A binder for this site on the archaeal UPF0113 domain-containing protein has to deal with several kinds of chemistry at once. Methionine, leucine and isoleucine side chains form a nonpolar patch between a helix and a strand, acidic and basic residues surround it, and the neighboring backbone offers hydrogen-bonding groups. The problem is to cover the patch without leaving the polar groups buried and unpaired.

Target sequence: MKELDEFISVFTEKKFDYIQIKKRAFLADSEMIELMEKIREKEGLLPEHIGIFLGEIKKREFKPSLALLELLAEHSDRKVFVNDKAEWLFLCGKDLFKESVTKCNARSGLVLVQNKKDENLGYGRIMRKGRVFAMNLLDRGDFLRRER

Starting minibinder, 93 residues: MEKELVMKLIPERSEDGELVARVFLERVVDGKVVTSVSLSERPLPPERALRLFALIAKHFKVPDEEIEEVLRRVEESGFRDVDIVYRGKGLLR

The predicted pose of the binder on its target:
Amino acid sequence: MKELDEFISVFTEKKFDYIQIKKRAFLADSEMIELMEKIREKEGLLPEHIGIFLGEIKKREFKPSLALLELLAEHSDRKVFVNDKAEWLFLCGKDLFKESVTKCNARSGLVLVQNKKDENLGYGRIMRKGRVFAMNLLDRGDFLRRER
Amino acid sequence: MEKELVMKLIPERSEDGELVARVFLERVVDGKVVTSVSLSERPLPPERALRLFALIAKHFKVPDEEIEEVLRRVEESGFRDVDIVYRGKGLLR
Repeated sequence: MKELDEFISVFTEKKFDYIQIKKRAFLADSEMIELMEKIREKEGLLPEHIGIFLGEIKKREFKPSLALLELLAEHSDRKVFVNDKAEWLFLCGKDLFKESVTKCNARSGLVLVQNKKDENLGYGRIMRKGRVFAMNLLDRGDFLRRER
Repeated sequence: MEKELVMKLIPERSEDGELVARVFLERVVDGKVVTSVSLSERPLPPERALRLFALIAKHFKVPDEEIEEVLRRVEESGFRDVDIVYRGKGLLR
């Protein structure tokens, strides 16, 4: 899955074993991948899910899962750190303002959004103009808003 | 630290009233599921579900005698409304 590999490569050179099912990708170890390939070959079955969902392609664009962002945060310094007020606002779906940032290790592009304890909150895109430091592309609060 | 492979065969009735089954695989460490797999989007006919179960068991090197015992138990039970569960510690790496 080229789009997933490109997304991961923004944050780390580490390689992850994953399986692609249609337009979705799942983190799985090599033994589980071998099993799934054997099942596909012998029974013609596509699993409903396997392991940890990493993301999917929608409208030709890769959309990461929250689990992928957490995984990448363990292997990347490409992070922006925010204060407690901004954490709450970001989890409400708001963009990050310049005043909200306590530290940022990236100059441009995609960045993982972290709280003060280095816990992943989501990710964003760094802006260079106006009051907005980074656009909110996905946040952990989105899951809760969808379940209302 | 306790590691095991759990395979589940879960019978159900289709919309037409026919007996079918789902096949799941879980890896468990210290009583906690660390990964899971749903091996088909739709429930399978019993014969196909059993073939899938046997294929997975052989992949993880379950002895033939244990596979045959599970198959006999399923055959005797007639795919009742209870889960058929295999648990094996020697299958984990």

All structures and binding outcomes here come from a model; none is measured.

At the start, the binder's third strand pairs with the backbone of target E48, H49 and G51, while its first helix lies against the target helix running from E31 to E43. Each design is compared with the parent sequence, the best one up to that point. Residues belong to the binder unless marked as the target's.

## Design 1: R48E + L55A

R48E + L55A, both in the first helix, is predicted to be severely damaging. In the parent sequence, R48 forms a salt bridge with target E43 and hydrogen-bonds to its backbone, while L55 rests on target I39 and K42. The variant cannot be placed reliably, so its contacts are unknown. Glutamate would put like charges together and alanine would remove nonpolar surface; either could contribute.

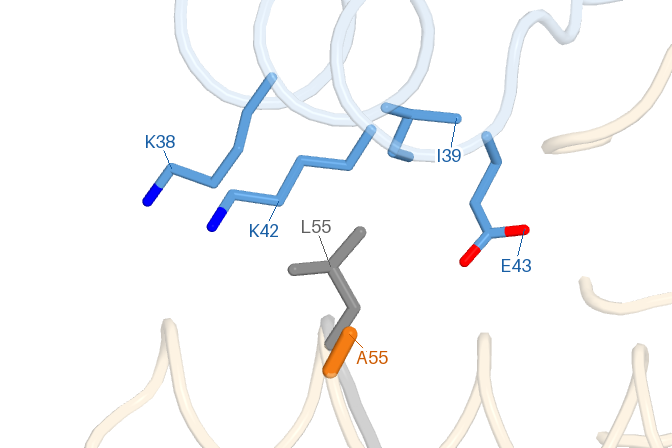
L55A near target I39 and K42, with the variant laid onto the parent pose; the old side chain is gray, the new one orange and target residues blue. Throughout, dashed lines are the polar contacts of just the one model drawn; the text follows the consensus of the predictions, so the two can differ.

## Design 2: R51I + H59N

R51I + H59N ranks far worse. On the same helix, R51 also pairs with target E43, and H59 lies against target E34, L35 and K38, hydrogen-bonding to the lysine. Again the model finds no trustworthy arrangement. Isoleucine cannot form a salt bridge and asparagine offers less packing surface than a ring, but the two effects cannot be separated.

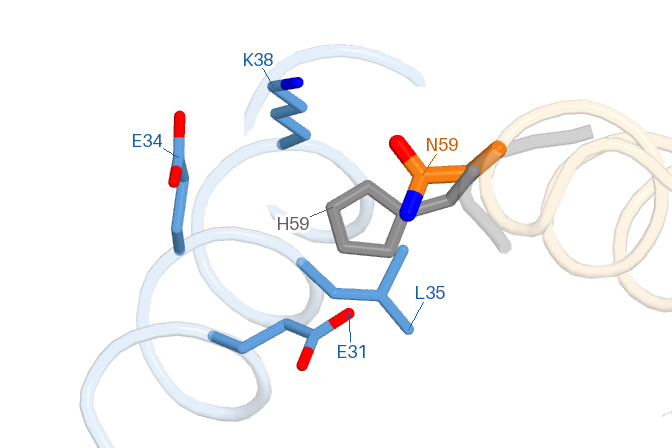
H59N with target E31, E34, L35 and K38.

## Design 3: L92F

L92F, in the C-terminal loop, is favored by the calculation and is carried forward. Leucine has no persistent contact with the target, and the larger phenylalanine only grazes target E31. So faint a contact does not explain the gain.

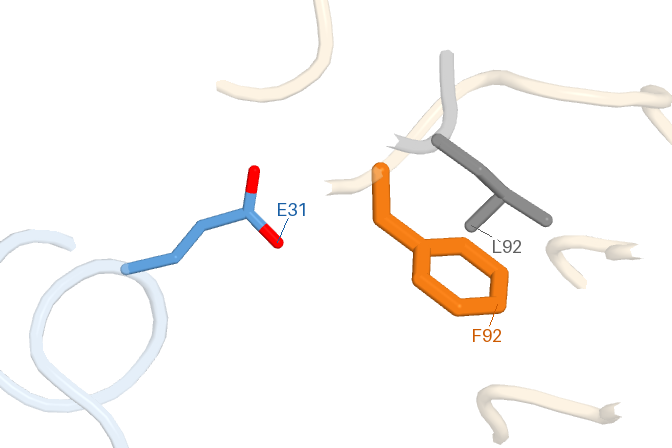
L92F beside target E31.

## Design 4: R27M

R27M, in the second strand, is disfavored. Arginine forms salt bridges with target D29 and E31 while leaning on target M32. Methionine keeps only the nonpolar contact, which suggests that the positive charge is what this acidic edge of the site rewards. R27 stays.

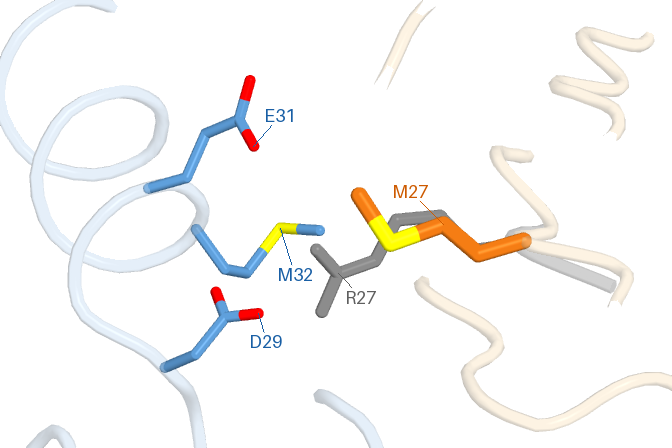
R27M with target D29, E31 and M32.

## Design 5: L39Y

L39Y, in the third strand, is predicted to be advantageous and joins the parent sequence. Leucine only skims target M36, I39, L45, L46 and P47, whereas tyrosine settles against all but the methionine. V37 also gains contact with target P47, and I56 with target I39. The ring probably reaches further across the space between the target's helix and the following loop.

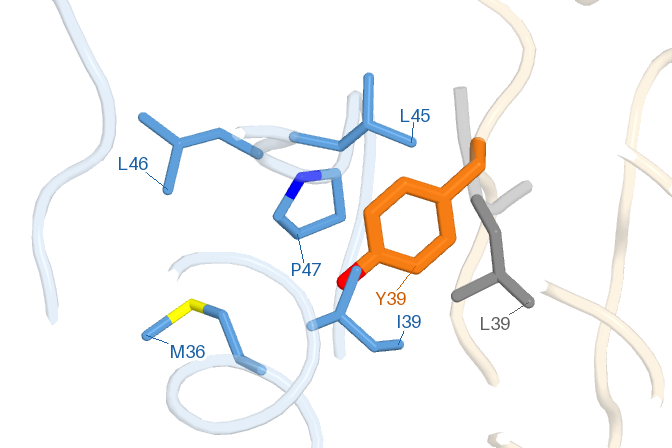
L39Y among target M36, I39, L45, L46 and P47.

## Design 6: Y39Q

Y39Q ranks worse, and tyrosine is retained. Glutamine gives up the packing against target I39 and the loop, merely brushing target P47 and E48. Elsewhere, L25 leaves target M32, V37 leaves target P47, and R93 loses its backbone hydrogen bond to target E31. The neutral amide seems to supply no substantial interaction in exchange for the ring.

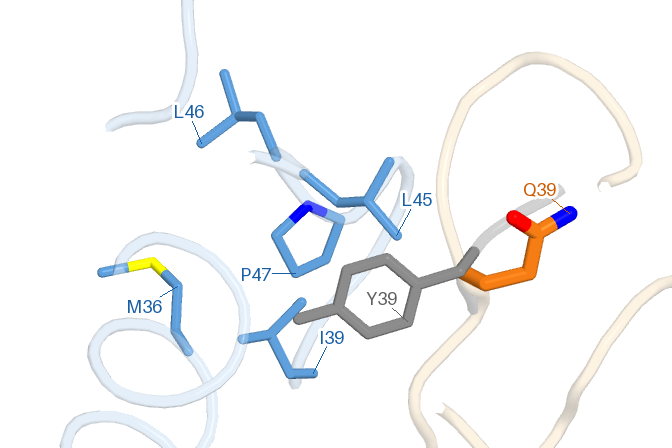
Y39Q with target I39, L45, L46 and P47.

## Design 7: E41F + H59L

The calculation strongly disfavors E41F + H59L. In the loop after the third strand, E41 has salt bridges with target K22 and R24 and a backbone hydrogen bond to target E48. Phenylalanine instead lies on target I39, L46 and P47, and the binder shifts position. L59 touches target L35 and K38 but lacks histidine's hydrogen bonds and its contact with target E34. The new nonpolar contacts apparently fail to offset the losses, though neither substitution can be blamed alone.

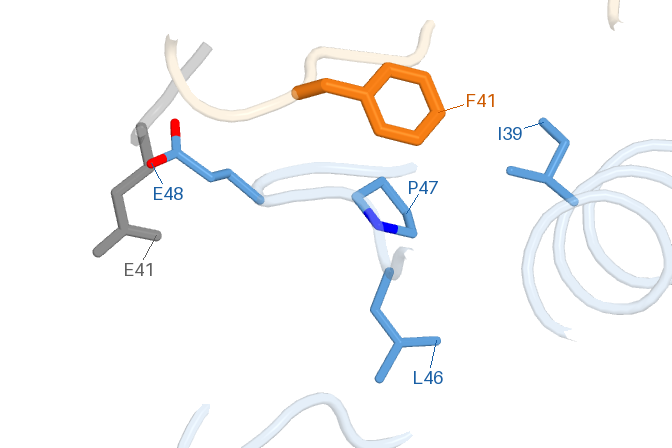
E41F near target I39, L46, P47 and E48, with the old binder laid onto the new pose.

## Design 8: V37M + L55I

V37M + L55I ranks better, and both substitutions are kept. From the third strand, methionine preserves valine's contacts with target M32, P47 and I50 and extends to target L35. I55 meets target K42 as leucine does, and L52 picks up target E43 and L45. A long, flexible side chain plausibly fits the nonpolar patch more fully, although this pair does not isolate its contribution.

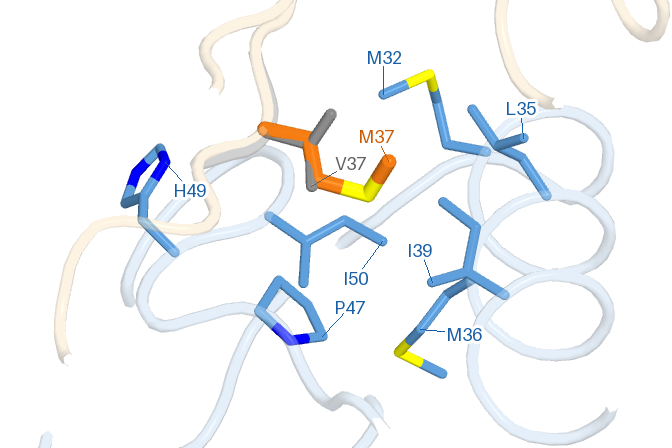
V37M among target M32, L35, P47 and I50.

## Design 9: Y39V + I56R

Y39V + I56R is predicted to be highly damaging. In the parent sequence, Y39 covers target I39 and the adjacent loop, and I56 reaches from the helix to target L35 and I39. No dependable pose emerges for the variant. Valine may leave a gap, and arginine may force a charge into the nonpolar center, where shedding its water would be costly.

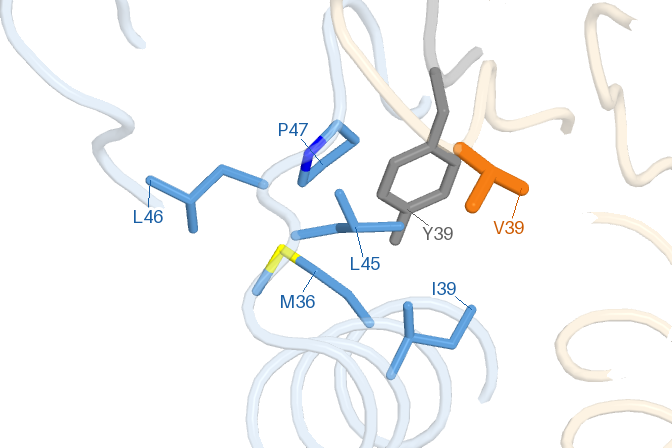
Y39V with target M36, I39, L45, L46 and P47.

## Design 10: R51K + H59L

R51K + H59L ranks much worse. Lysine retains both the packing and the salt bridge with target E43. Leucine contacts target L35 and K38, but loses the packing on target E31 and E34 and the hydrogen bonds to target E31 and K38. L52 and F60 lose contacts too. These changes point toward position 59, without ruling out a cost from the lysine.

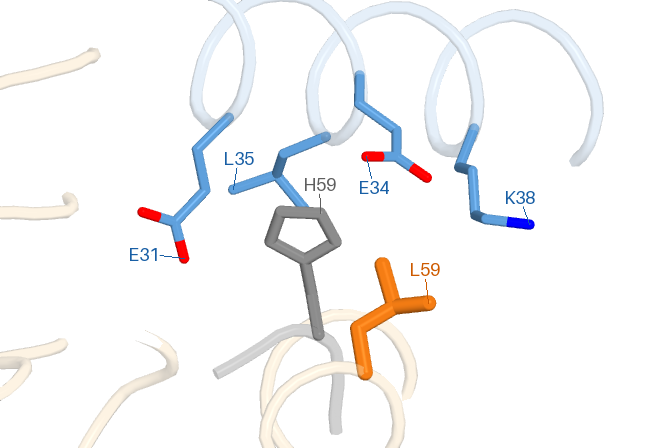
H59L with target E31, E34, L35 and K38.

## Design 11: F60Y + R93K

F60Y + R93K is predicted to be tolerated, but brings no gain and is not adopted. F60, in the first helix, rests on target E31 and L35, while tyrosine only grazes target M32 and L35. At the C-terminus, lysine loses arginine's contact with target E31, including a backbone hydrogen bond. Either these peripheral contacts matter little, or a new one between M37 and target M36 compensates.

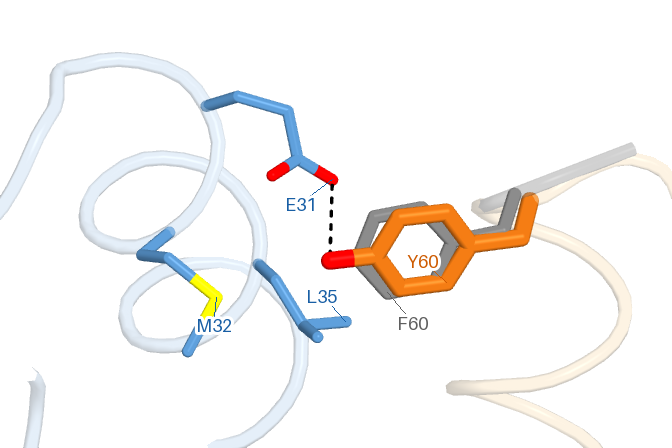
F60Y near target E31, M32 and L35.

## Design 12: H59F + L91K

H59F + L91K ranks about level with the parent sequence, which stays unchanged. Phenylalanine loses histidine's hydrogen bonds but keeps its packing on target E31, E34 and L35. Position 91, in the terminal loop, hardly reaches target E31 with either side chain. Set beside the leucine and asparagine designs, this suggests that a flat ring at 59 matters more than hydrogen bonding, provided L91K is not masking a loss.

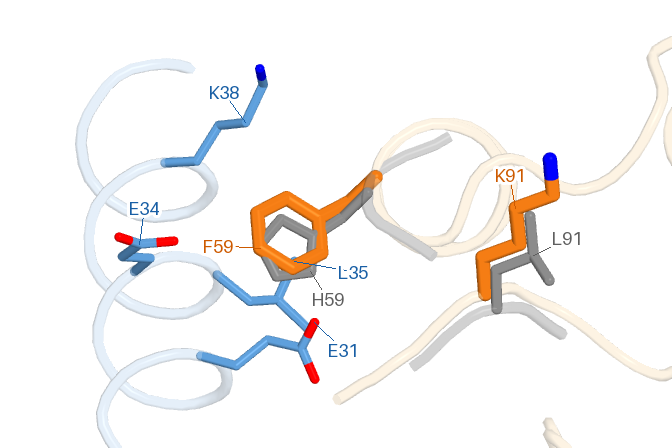
H59F + L91K with target E31, E34, L35 and K38.

## Design 13: R22K + F92L

The calculation is indifferent to R22K + F92L, and neither is kept. Position 22, in the second strand, has no lasting target contact as arginine or lysine, and L92 loses the light touch on target E31. Reversing L92F thus has no evident cost in this combination, so its earlier benefit may depend on the surrounding sequence.

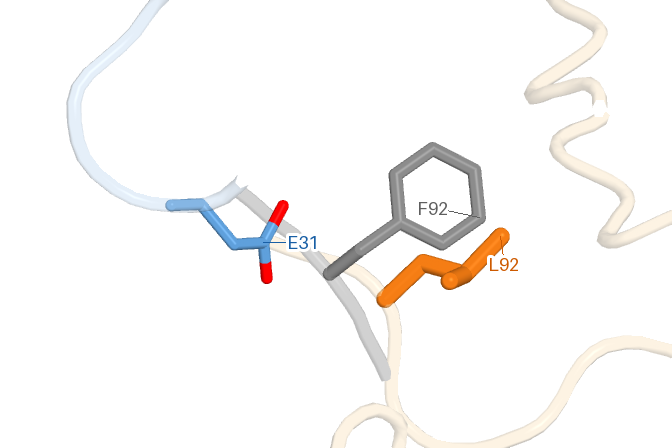
F92L beside target E31.

## Design 14: R27Y + Y39L

R27Y + Y39L is heavily disfavored. Tyrosine at 27 loses the salt bridges with target D29 and E31 and finds no stable replacement. Leucine at 39 only skims the surface that tyrosine covers, and S40 and E41 lose hydrogen bonds to target E48. Both substitutions probably contribute, given the single changes in designs 4 and 5.

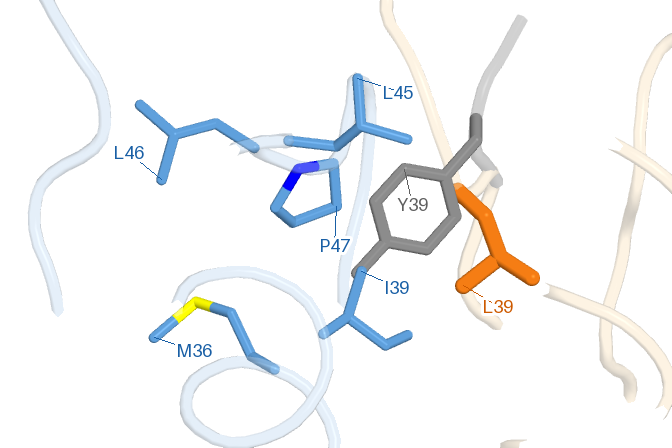
Y39L among target I39, L45, L46 and P47.

## Design 15: M37V + F92L

M37V + F92L ranks worse. Valine holds on to target M32 and I50 but not to target L35 or P47, and L92 falls away from target E31. Since F92L is tolerated in design 13, the shorter side chain at 37 is the likelier cause. M37 and F92 remain.

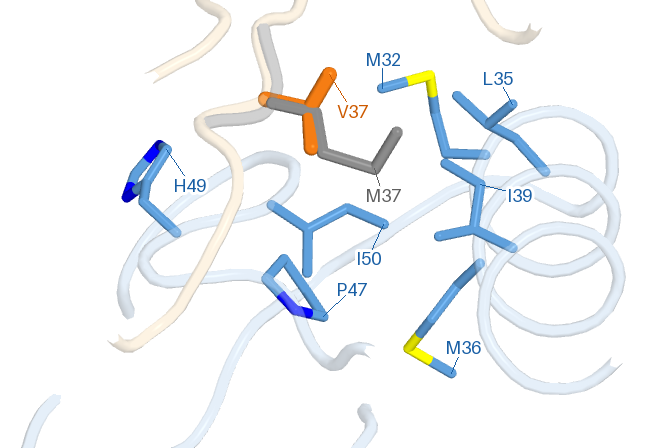
M37V among target M32, L35, P47 and I50.

## Design 16: Y39K + L91K

Y39K + L91K is predicted to be advantageous, and both enter the parent sequence. K39 trades tyrosine's nonpolar contacts for packing and a salt bridge with target E48. Meanwhile M37 spreads onto target M36 and I39, and E41 pairs with target R24 instead of target K22. K91 still only brushes target E31. Lysine at 39 may succeed where glutamine does not because it offers a charge pair, while M37 covers part of the vacated surface. A contribution from L91K remains possible.

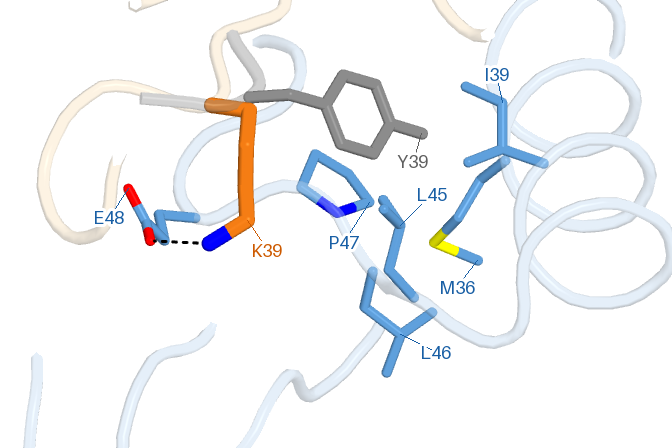
Y39K with target I39, L45, L46, P47 and E48.

## Design 17: K39T + L52F

K39T + L52F ranks far worse. Threonine makes a backbone hydrogen bond with target E48 but cannot keep the salt bridge. In the helix, F52 adds target E43 and L45 to leucine's contact with target I39, yet M37 loses target M32 and M36. The missing charge, a bulky ring disturbing the central packing, or both could be responsible.

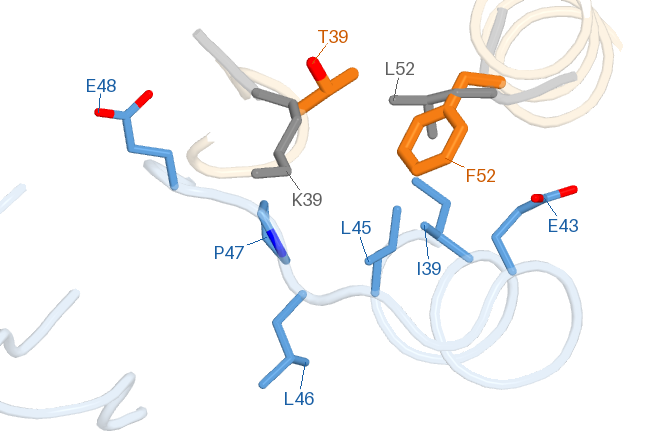
K39T + L52F near target I39, E43, L45 and E48.

## Design 18: R27G + F92D

R27G + F92D is predicted to be very damaging. Glycine removes the salt bridges with target D29 and E31 and the contact with target M32, which L25 also loses. It may loosen the strand as well. Aspartate at 92 makes only glancing contact with target E31 but brings negative charge toward that acidic edge. The result agrees with R27M, though each substitution's share is unknown.

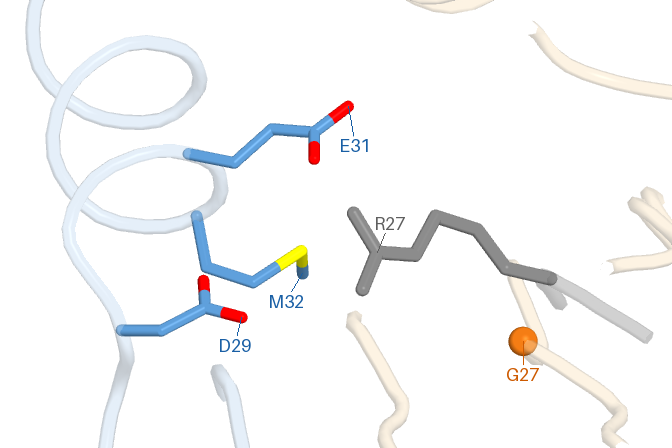
R27G with target D29, E31 and M32.

## What the predictions favor

The best sequence is design 16, which carries V37M + L39K + L55I + L91K + L92F. It ranks far better than the start, and its interface is predicted with confidence.

Final sequence: MEKELVMKLIPERSEDGELVARVFLERVVDGKVVTSMSKSERPLPPERALRLFAIIAKHFKVPDEEIEEVLRRVEESGFRDVDIVYRGKGKFR

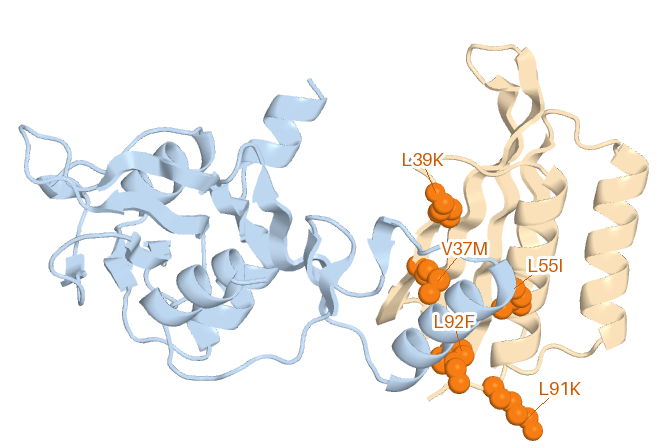
The final complex, with the target pale blue, the binder pale orange and side chains that differ from the start as orange spheres.

The predictions favor a strand that pairs with the target backbone through S36 and S38, with a long nonpolar side chain at 37 covering target M32, L35, M36, I39, P47 and I50. Aliphatic residues at 52, 55 and 56 pack along the target helix. Position 39 does best with a definite partner, either tyrosine on the nonpolar loop or, in the best sequence, lysine at target E48. Position 59 appears to want a ring, histidine or phenylalanine.

Around that center, the favored designs match the target's charges: arginine at 27 for target D29 and E31, basic residues at 48 and 51 for target E43, and glutamate at 41 for target K22 or R24. Of these, only position 27 is tested alone. Position 60 and the terminal loop appear more forgiving.

The calculations argue against removing those charge pairs, putting charge at 56, shortening 37 or 55, enlarging 52, or using leucine or asparagine at 59. Most of these cautions rest on paired substitutions, so they are less certain for any one position.